# Tuning a nanobody against an acidic loop of SUMO1

A glutamate on a loop of small ubiquitin-like modifier 1 (SUMO1) sits at the center of this binding site, its negative charge surrounded by hydrogen-bond donors from a nanobody. What follows is a ranked series of variants of that nanobody. Structures and effects on binding alike are computational predictions, not measurements.

The target sequence: MSETPADNHNGEQEQQQENKDQDQPQSLQLKVKNAEGKEVMFKLKRGTPLRKLMDAYCTREGLPSDGVRFLYDGERINRDSTPQELDMQDQDEIDALVEQTGGCGLF

The starting nanobody: QLQLVESGGGLVQAGGSMRLSCAASGRLRNRYVGWHRQAPGKQRELVAAIEGGKTSYDDSVKGRFTISRDNTKNTVYLQMNSLKVEDTAVYYCARRSRTIPGAFYWGQGTQVTVSS

Modelled complex:
């Protein structure tokens, strides 16, 4: 297995969201990490809305789908955003923060 | 949520030096970060920016200010040398949002006052 040491698009960003000459794989693996440090890996296509990852995570963890805030590098992720739109890289982390759920619905 | 906190401002005599820090609660990686300043009665202006390993400077500070990034401390710095009274301003750091096109996250600002 040869990893090229040059995952080498010298900056993630130009003024637009464009990877300059990087070949973008169709799929990537993302790590969802909770406050206790537990990581769950998800594989999805770069064009797939992240709500699929979010919903799968909540189902796996037994949490309501609106009870978790998902952050990428400190920014809240919209459910309709895709890994491609956010220029996510393979093995990137998403933080899953469990919110107080009492306010989302009537008891 | 992402927070940016500037620090290192204060009072300094003209000709002196000062280093500002911008710490972030989320990873900065190689993302765009800019230092801006706003003097009393003036519009906020970009002073210096860093994205990846590339830096840029406003002509008024070129050669005197240096922007740098330390990813191990998740912090961007502005080293200000040969300070002039006209450098007096509130300095803000700003990071381009990845999730909201065209948007920036701003710190609260730190006051720099240069006395003659």
């Amino acid at each position: 297995m040869s990893e090229t040491p040059a995952d080498n698009h010298n900056g993630e960003q130009e003024q637009q969201q464009e990877n300059k000459d990087q070949d973008q794989p169709q799929s990537l693996q993302l790590k969802v990490k909770n406050a206790e440090g537990k990581e769950v890996m998800f594989k999805l296509k770069r064009g797939t809305p992240l709500r699929k990852l979010m919903d799968a995570y909540c189902t796996r963890e037994g949490l309501p789908s609106d009870g978790v805030r998902f952050l990428y590098d400190g920014e809240r992720i919209n459910r309709d955003s895709t890994p491609q739109e956010l220029d996510m890289q393979d093995q990137d982390e998403i933080d899953a923060l469990v919110e107080q759920t009492g306010g989302c619905g009537l008891f | 949520q992402l927070q940016l906190v500037e620090s290192g401002g204060g009072l300094v005599q003209a000709g002196g030096s000062m280093r500002l820090s911008c710490a972030a609660s989320g990873r900065l990686r190689n993302r765009y970060v800019g230092w801006h300043r706003q003097a009393p009665g003036k519009q906020r202006e970009l002073v210096a920016a860093i994205e990846g390993g590339k830096t840029s400077y406003d002509d008024s500070v070129k050669g005197r200010f240096t922007i740098s990034r330390d990813n191990t401390k998740n912090t961007v710095y502005l080293q200000m040398n040969s300070l002039k009274v006209e450098d007096t301003a509130v300095y803000y750091c700003a990071r381009r949002s990845r999730t909201i096109p065209g948007a920036f996250y701003w710190g609260q600002g730190t006051q720099v006052t240069v006395s003659s």

Numbering runs sequentially along each chain, without an antibody scheme. The glutamate is target E75, met by R95, S97, R98, T99 and Y105 of the binder's CDR3 loop. Nearby, target D73 forms salt bridges with R27, R29 and R31 of CDR1, while binder framework residue L2 lies against target G74. All mutations are in the binder.

## R31H and R95Y

Binder R31 pairs with target D73, and binder R95 with target E75. Do R31H and R95Y weaken or strengthen predicted binding?

They weaken it, and the starting design stays. The variant cannot be placed reliably on the target. Losing positive charge beside these carboxylates is a likely cause, though the mutations' effects cannot be separated.

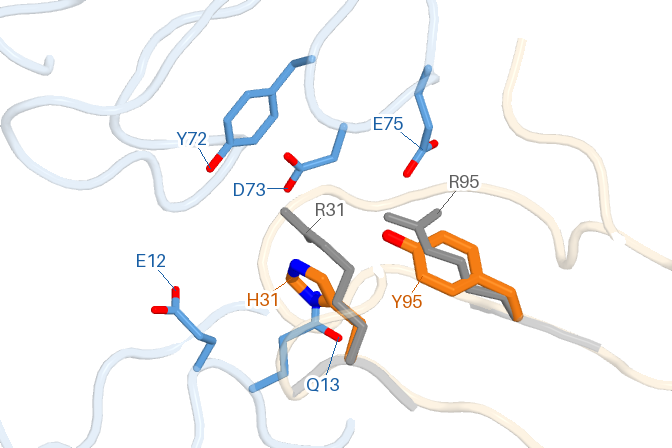
R31H and R95Y overlaid on the earlier pose near target D73 and E75, with old side chains gray, new ones orange and target residues blue. In every panel, a dashed line is a polar contact in that particular model; the text counts only contacts that most of the models share.

## S97P

Binder S97 hydrogen-bonds to target E75. Is the S97P variant predicted to be a stronger binder than the best design so far?

No, weaker, and its binding mode is uncertain. Proline has neither a hydroxyl nor a backbone NH to offer, and its ring may also distort CDR3.

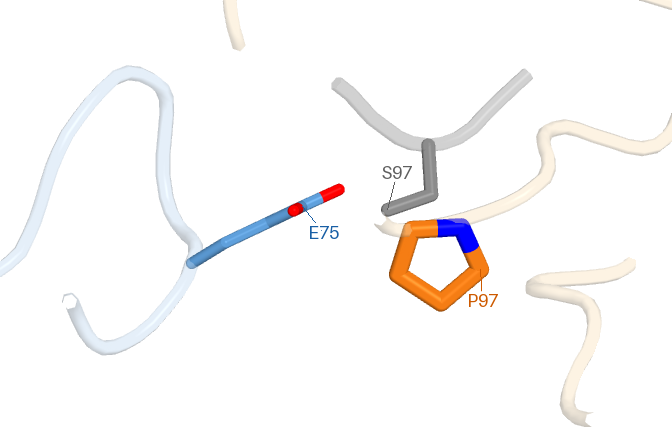
S97P beside target E75.

## R31Y and R98F

Binder R31 forms a salt bridge with target D73. Binder R98 rests on target L86, bonds to that residue's backbone, and uses its own backbone to hold target E75. Do R31Y and R98F improve modelled binding?

Yes, and both are carried forward. Y31 hydrogen-bonds to target D73 and lies against it. F98 keeps the backbone bond and nestles against target Y72, E75 and L86. Nearby, binder R27 gains a salt bridge to target D92, and binder R95 a bond to the target D73 backbone. Binder R29 trades packing against target D73 for a bond to Y72. The rings probably cover this surface better than arginines, but this comparison credits only the pair.

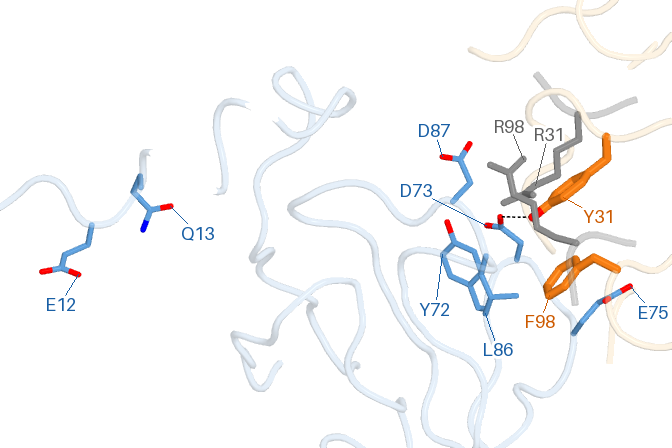
R31Y and R98F with target Y72, D73, E75 and L86.

## R27S and Y31H

Binder R27 now touches target Y72, D73 and D92, while binder Y31 holds target D73. Does a variant with R27S and Y31H gain or lose predicted affinity?

It loses affinity, and no dependable complex emerges. Both replacements are shorter, and serine is uncharged, so CDR1 may no longer reach the aspartates well.

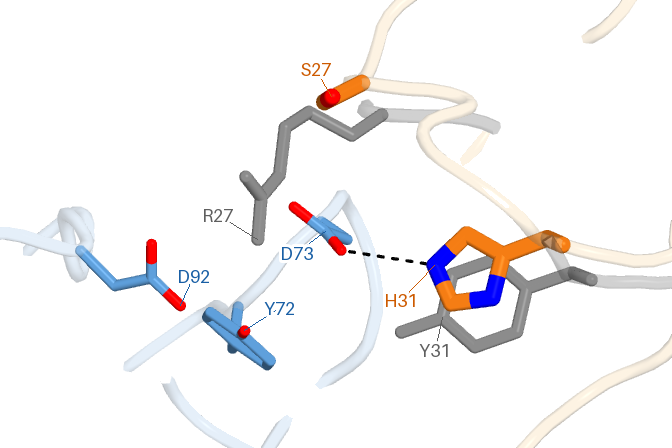
R27S and Y31H near target Y72, D73 and D92.

## R27S and S97R

Binder R27 pairs with target D73 and D92, and binder S97 bonds to target E75. Do R27S and S97R make the modelled association less stable?

Yes, far less stable, with no clear docking arrangement. Net charge is unchanged, which suggests that where an arginine sits matters, even against an acidic site.

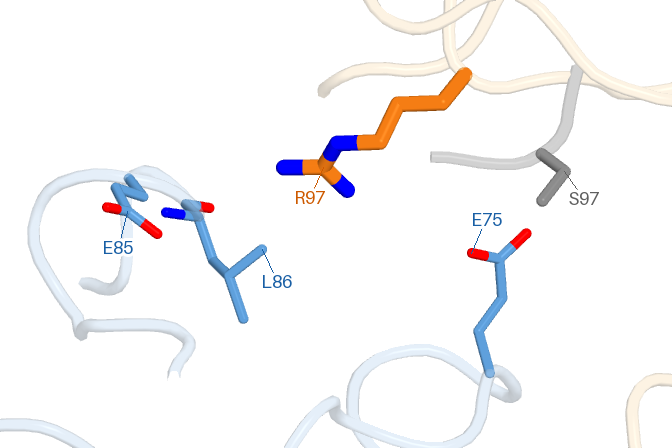
S97R overlaid on the earlier pose near target E75, E85 and L86.

## T99A

Binder T99 presses against target E75 and hydrogen-bonds to it through both side chain and backbone. If you tried T99A, what would you anticipate for binding?

The prediction is an improvement, and A99 joins Y31 and F98 in the best design so far. Alanine gives up the side-chain bond but keeps the other contacts, and its backbone now also bonds to target N78. Binder R29 settles against target Y72 and D73. Removing threonine's branched side chain may let the backbone fit more closely.

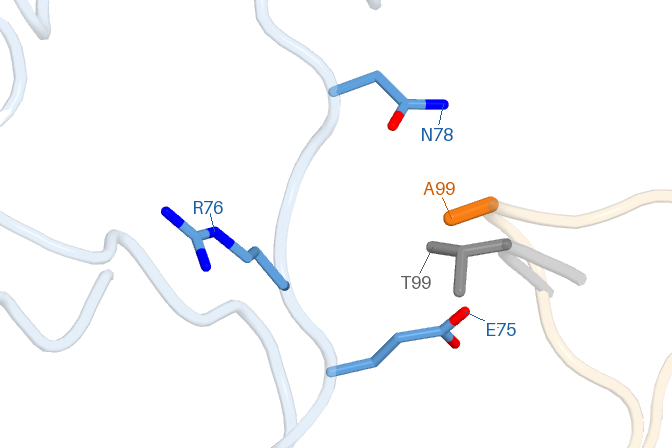
T99A with target E75, R76 and N78.

## Y31V

Binder Y31 lies against target D73 and hydrogen-bonds to it. Does Y31V weaken or strengthen computed binding?

It weakens it greatly, leaving the nanobody's placement unresolved. Valine is short and nonpolar, so it probably cannot replace either tyrosine's reach or its hydroxyl.

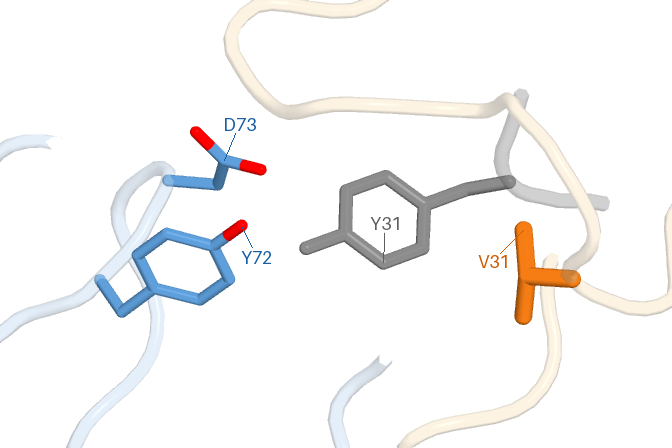
Y31V near target Y72 and D73.

## S97M and F98R

Binder S97 bonds to target E75, and binder F98 covers target Y72, E75 and L86. Is the variant with S97M and F98R expected to bind more strongly than the best design so far?

No, much more weakly. There is no trustworthy structure to inspect, but losing either the small donor or the aromatic ring could be responsible.

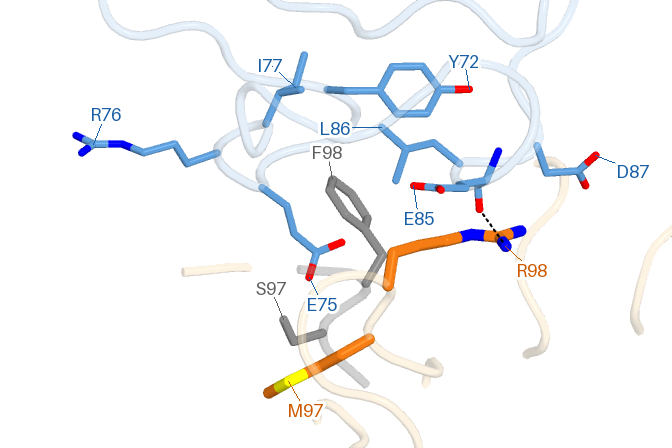
S97M and F98R near target Y72, E75 and L86.

## S97F and F98K

Binder S97 offers a hydroxyl to target E75, while binder F98 offers a ring to target Y72 and L86. Do S97F and F98K improve predicted binding?

No, they make it far worse, and the complex is poorly defined. A phenylalanine one position earlier apparently cannot stand in for F98, and it may crowd the glutamate.

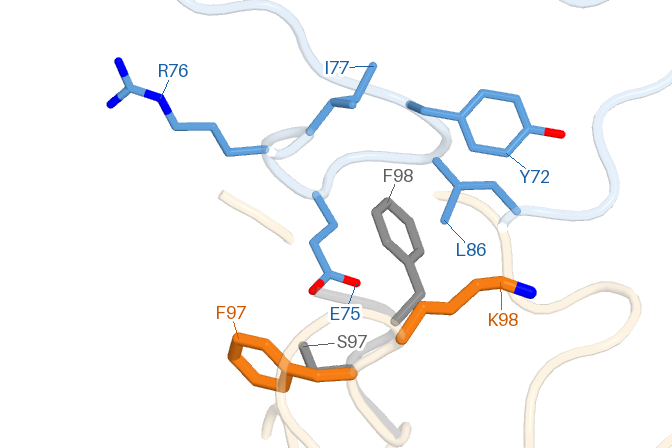
S97F and F98K overlaid on the earlier pose near target Y72, E75 and L86.

## Y31I

Binder Y31 gives target D73 both close packing and a hydrogen bond. Does the Y31I variant gain or lose modelled affinity?

It loses a great deal, and its contacts cannot be assigned. Isoleucine is larger than valine yet also fares badly, suggesting that hydrophobic bulk alone does not suit this spot beside an aspartate.

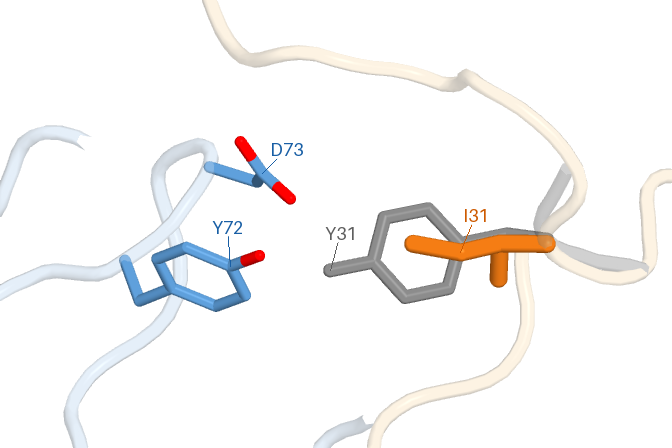
Y31I overlaid on the earlier pose near target Y72 and D73.

## S97Y and F98R

Binder S97 and F98 both touch target E75, and the ring extends to target Y72 and L86. Do S97Y and F98R make the predicted association less stable?

Yes, much less stable, with no reliable fit. Tyrosine retains a hydroxyl but carries it much farther from the backbone, perhaps too far. F98R could also account for the drop.

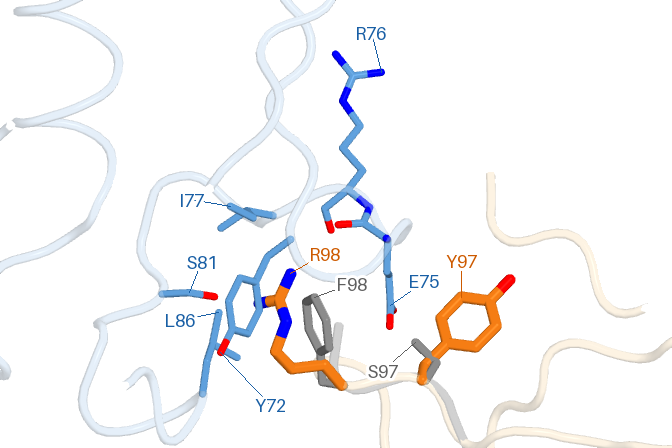
S97Y and F98R overlaid on the earlier pose near target Y72, E75 and L86.

## Y31S and F98Y

Binder Y31 holds target D73, and binder F98 sits against target Y72, E75 and L86. What would you anticipate from Y31S with F98Y?

A steep decline in computed binding, with the geometry left uncertain. Serine may be too short to reach the aspartate, and an added hydroxyl at position 98 may be awkward to bury.

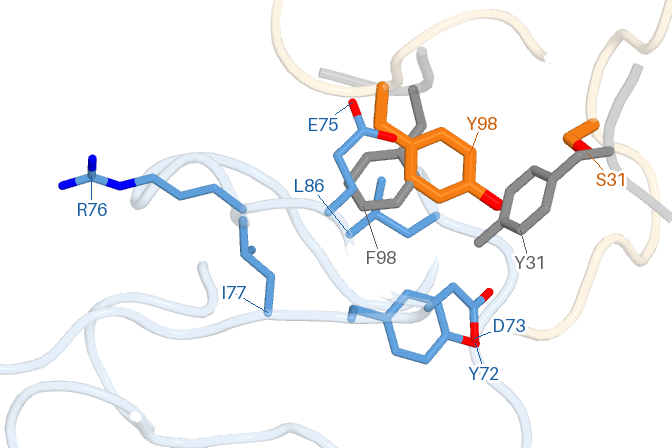
Y31S and F98Y near target Y72, D73, E75 and L86.

## R96M

Binder R96 lies in CDR3 but makes no persistent contact with the target. Does R96M weaken or strengthen predicted binding?

It weakens it sharply. Methionine finds no lasting partner either, and the backbone bond from binder A99 to target N78 disappears. Direct contacts at position 96 do not explain the result. The arginine might support the loop's shape or attract the acidic surface from a distance.

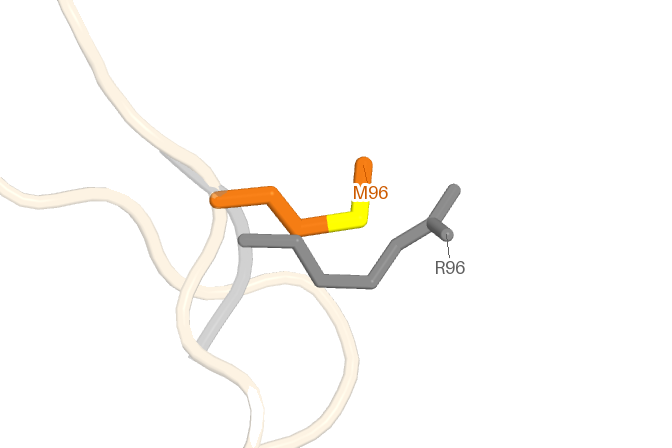
R96M, with no target residue close enough to be drawn.

## S97M and A99T

Binder S97 bonds to target E75, and the backbone of binder A99 bonds to target E75 and N78. Is the variant with S97M and A99T a stronger predicted binder than the best design so far?

No, far weaker, and it has no well-defined position on the target. Threonine has already ranked below alanine here, and methionine probably adds to the cost by removing serine's hydrogen bond.

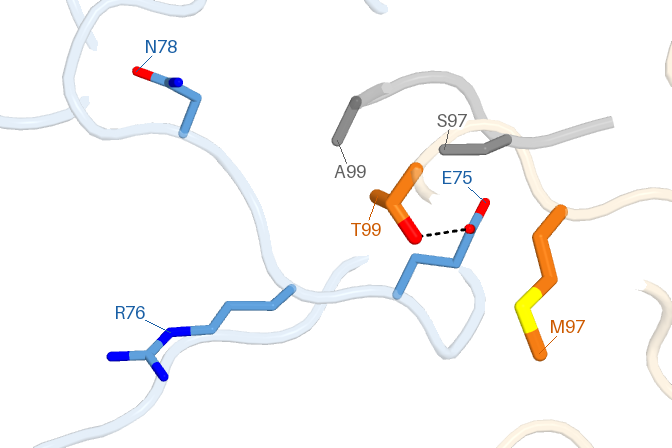
S97M and A99T near target E75, R76 and N78.

## R95S

Binder R95 forms a salt bridge with target E75 and bonds to the backbone of target D73. Does R95S improve modelled binding?

No, it makes it much worse, and no convincing complex forms. Serine lacks the charge and probably the length needed to link these parts of the target loop. That fits the earlier decline in the variant containing R95Y.

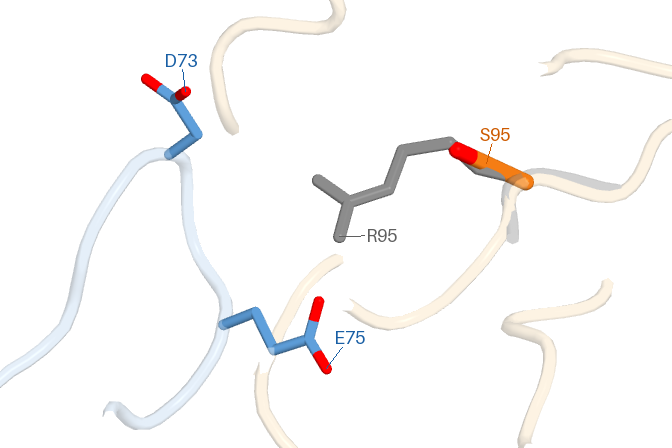
R95S overlaid on the earlier pose near target D73 and E75.

## R27S and S97R with A99 in place

In the best design so far, binder R27 simply rests against target D73, while binder S97 still bonds to target E75. Do R27S and S97R make the computed association less stable in this setting?

Yes, far less stable again, with no clear binding mode. Alanine at position 99 does not rescue the pair. Arginine may be too large for position 97, although the loss of R27 could matter too.

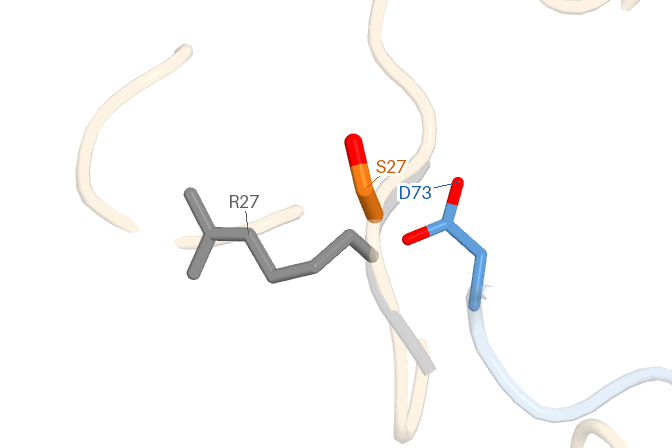
R27S overlaid on the earlier pose beside target D73.

## F98R

Binder F98 fits against target Y72, E75 and L86. Does restoring the starting arginine with F98R gain or lose predicted affinity?

It loses heavily, and the interface can no longer be modelled with confidence. This isolates position 98. Arginine is accommodated in the starting complex, but here phenylalanine is strongly preferred, probably because its flat, nonpolar ring suits the target's tyrosine and leucine. F98R could therefore explain much of the decline in the paired variants that contain it.

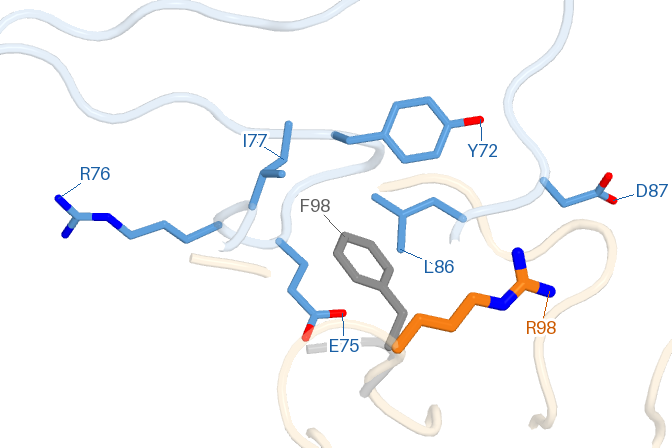
F98R overlaid on the earlier pose near target Y72, E75 and L86.

## A99S and Y105F

Binder A99 touches target E75 and bonds through its backbone to target E75 and N78. Binder Y105 lies against the same glutamate and hydrogen-bonds to it. What would you anticipate from A99S with Y105F?

An improvement in predicted binding, and both mutations are kept. S99 retains the backbone bonds and adds hydrogen bonds to target E75 and the backbone of target R76, though alanine's packing is lost. F105 keeps its packing without the hydroxyl, and binder R29 stops pressing against target D73. Serine may supply a donor without threonine's branching, but neither mutation is tested alone.

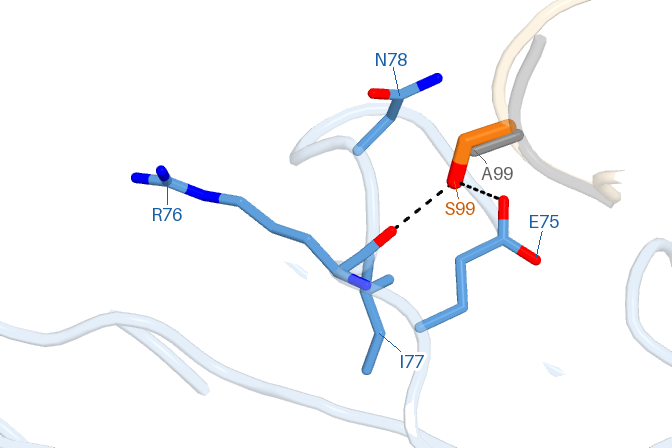
A99S with target E75, R76, I77 and N78.

## What this target wants from a binder

The best design overall carries R31Y, R98F, T99S and Y105F. It ranks far above the start, and its interface is predicted with confidence.

Its sequence: QLQLVESGGGLVQAGGSMRLSCAASGRLRNYYVGWHRQAPGKQRELVAAIEGGKTSYDDSVKGRFTISRDNTKNTVYLQMNSLKVEDTAVYYCARRSFSIPGAFFWGQGTQVTVSS

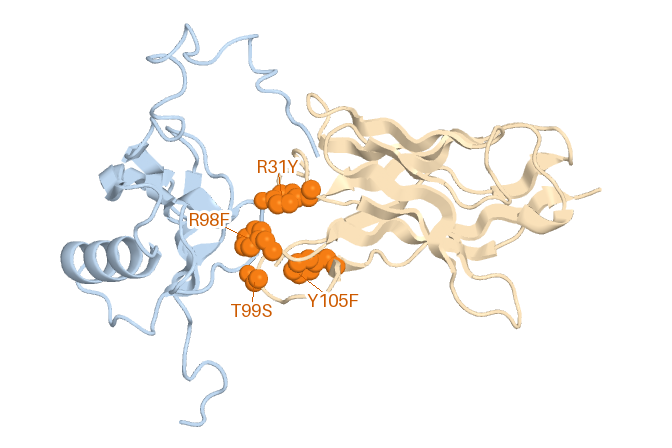
The final complex, with the target pale blue, the binder pale orange and side chains that differ from the start as orange spheres.

The predictions favor a binder that surrounds target D73 and E75 with well-placed charges and hydrogen-bond donors. In CDR1, that means arginines at 27 and 29 and tyrosine at 31. In CDR3, it means arginine at 95 and a small, unbranched residue at 99, whose backbone can reach target N78. Serine is favored at 97, where every variant with a replacement ranks lower, although only proline is tested alone.

They also favor aromatic packing, above all phenylalanine at binder position 98 against target Y72 and L86. The ring at binder position 105 stays on target E75, and its hydroxyl appears dispensable alongside binder S99.

The changes to avoid in the binder, by these predictions, are aliphatic side chains at 31, proline and probably bulky residues at 97, and a long, positively charged side chain at 98. The arginines at 95 and 96 are best left in place, even though R96 has no steady contact with the target.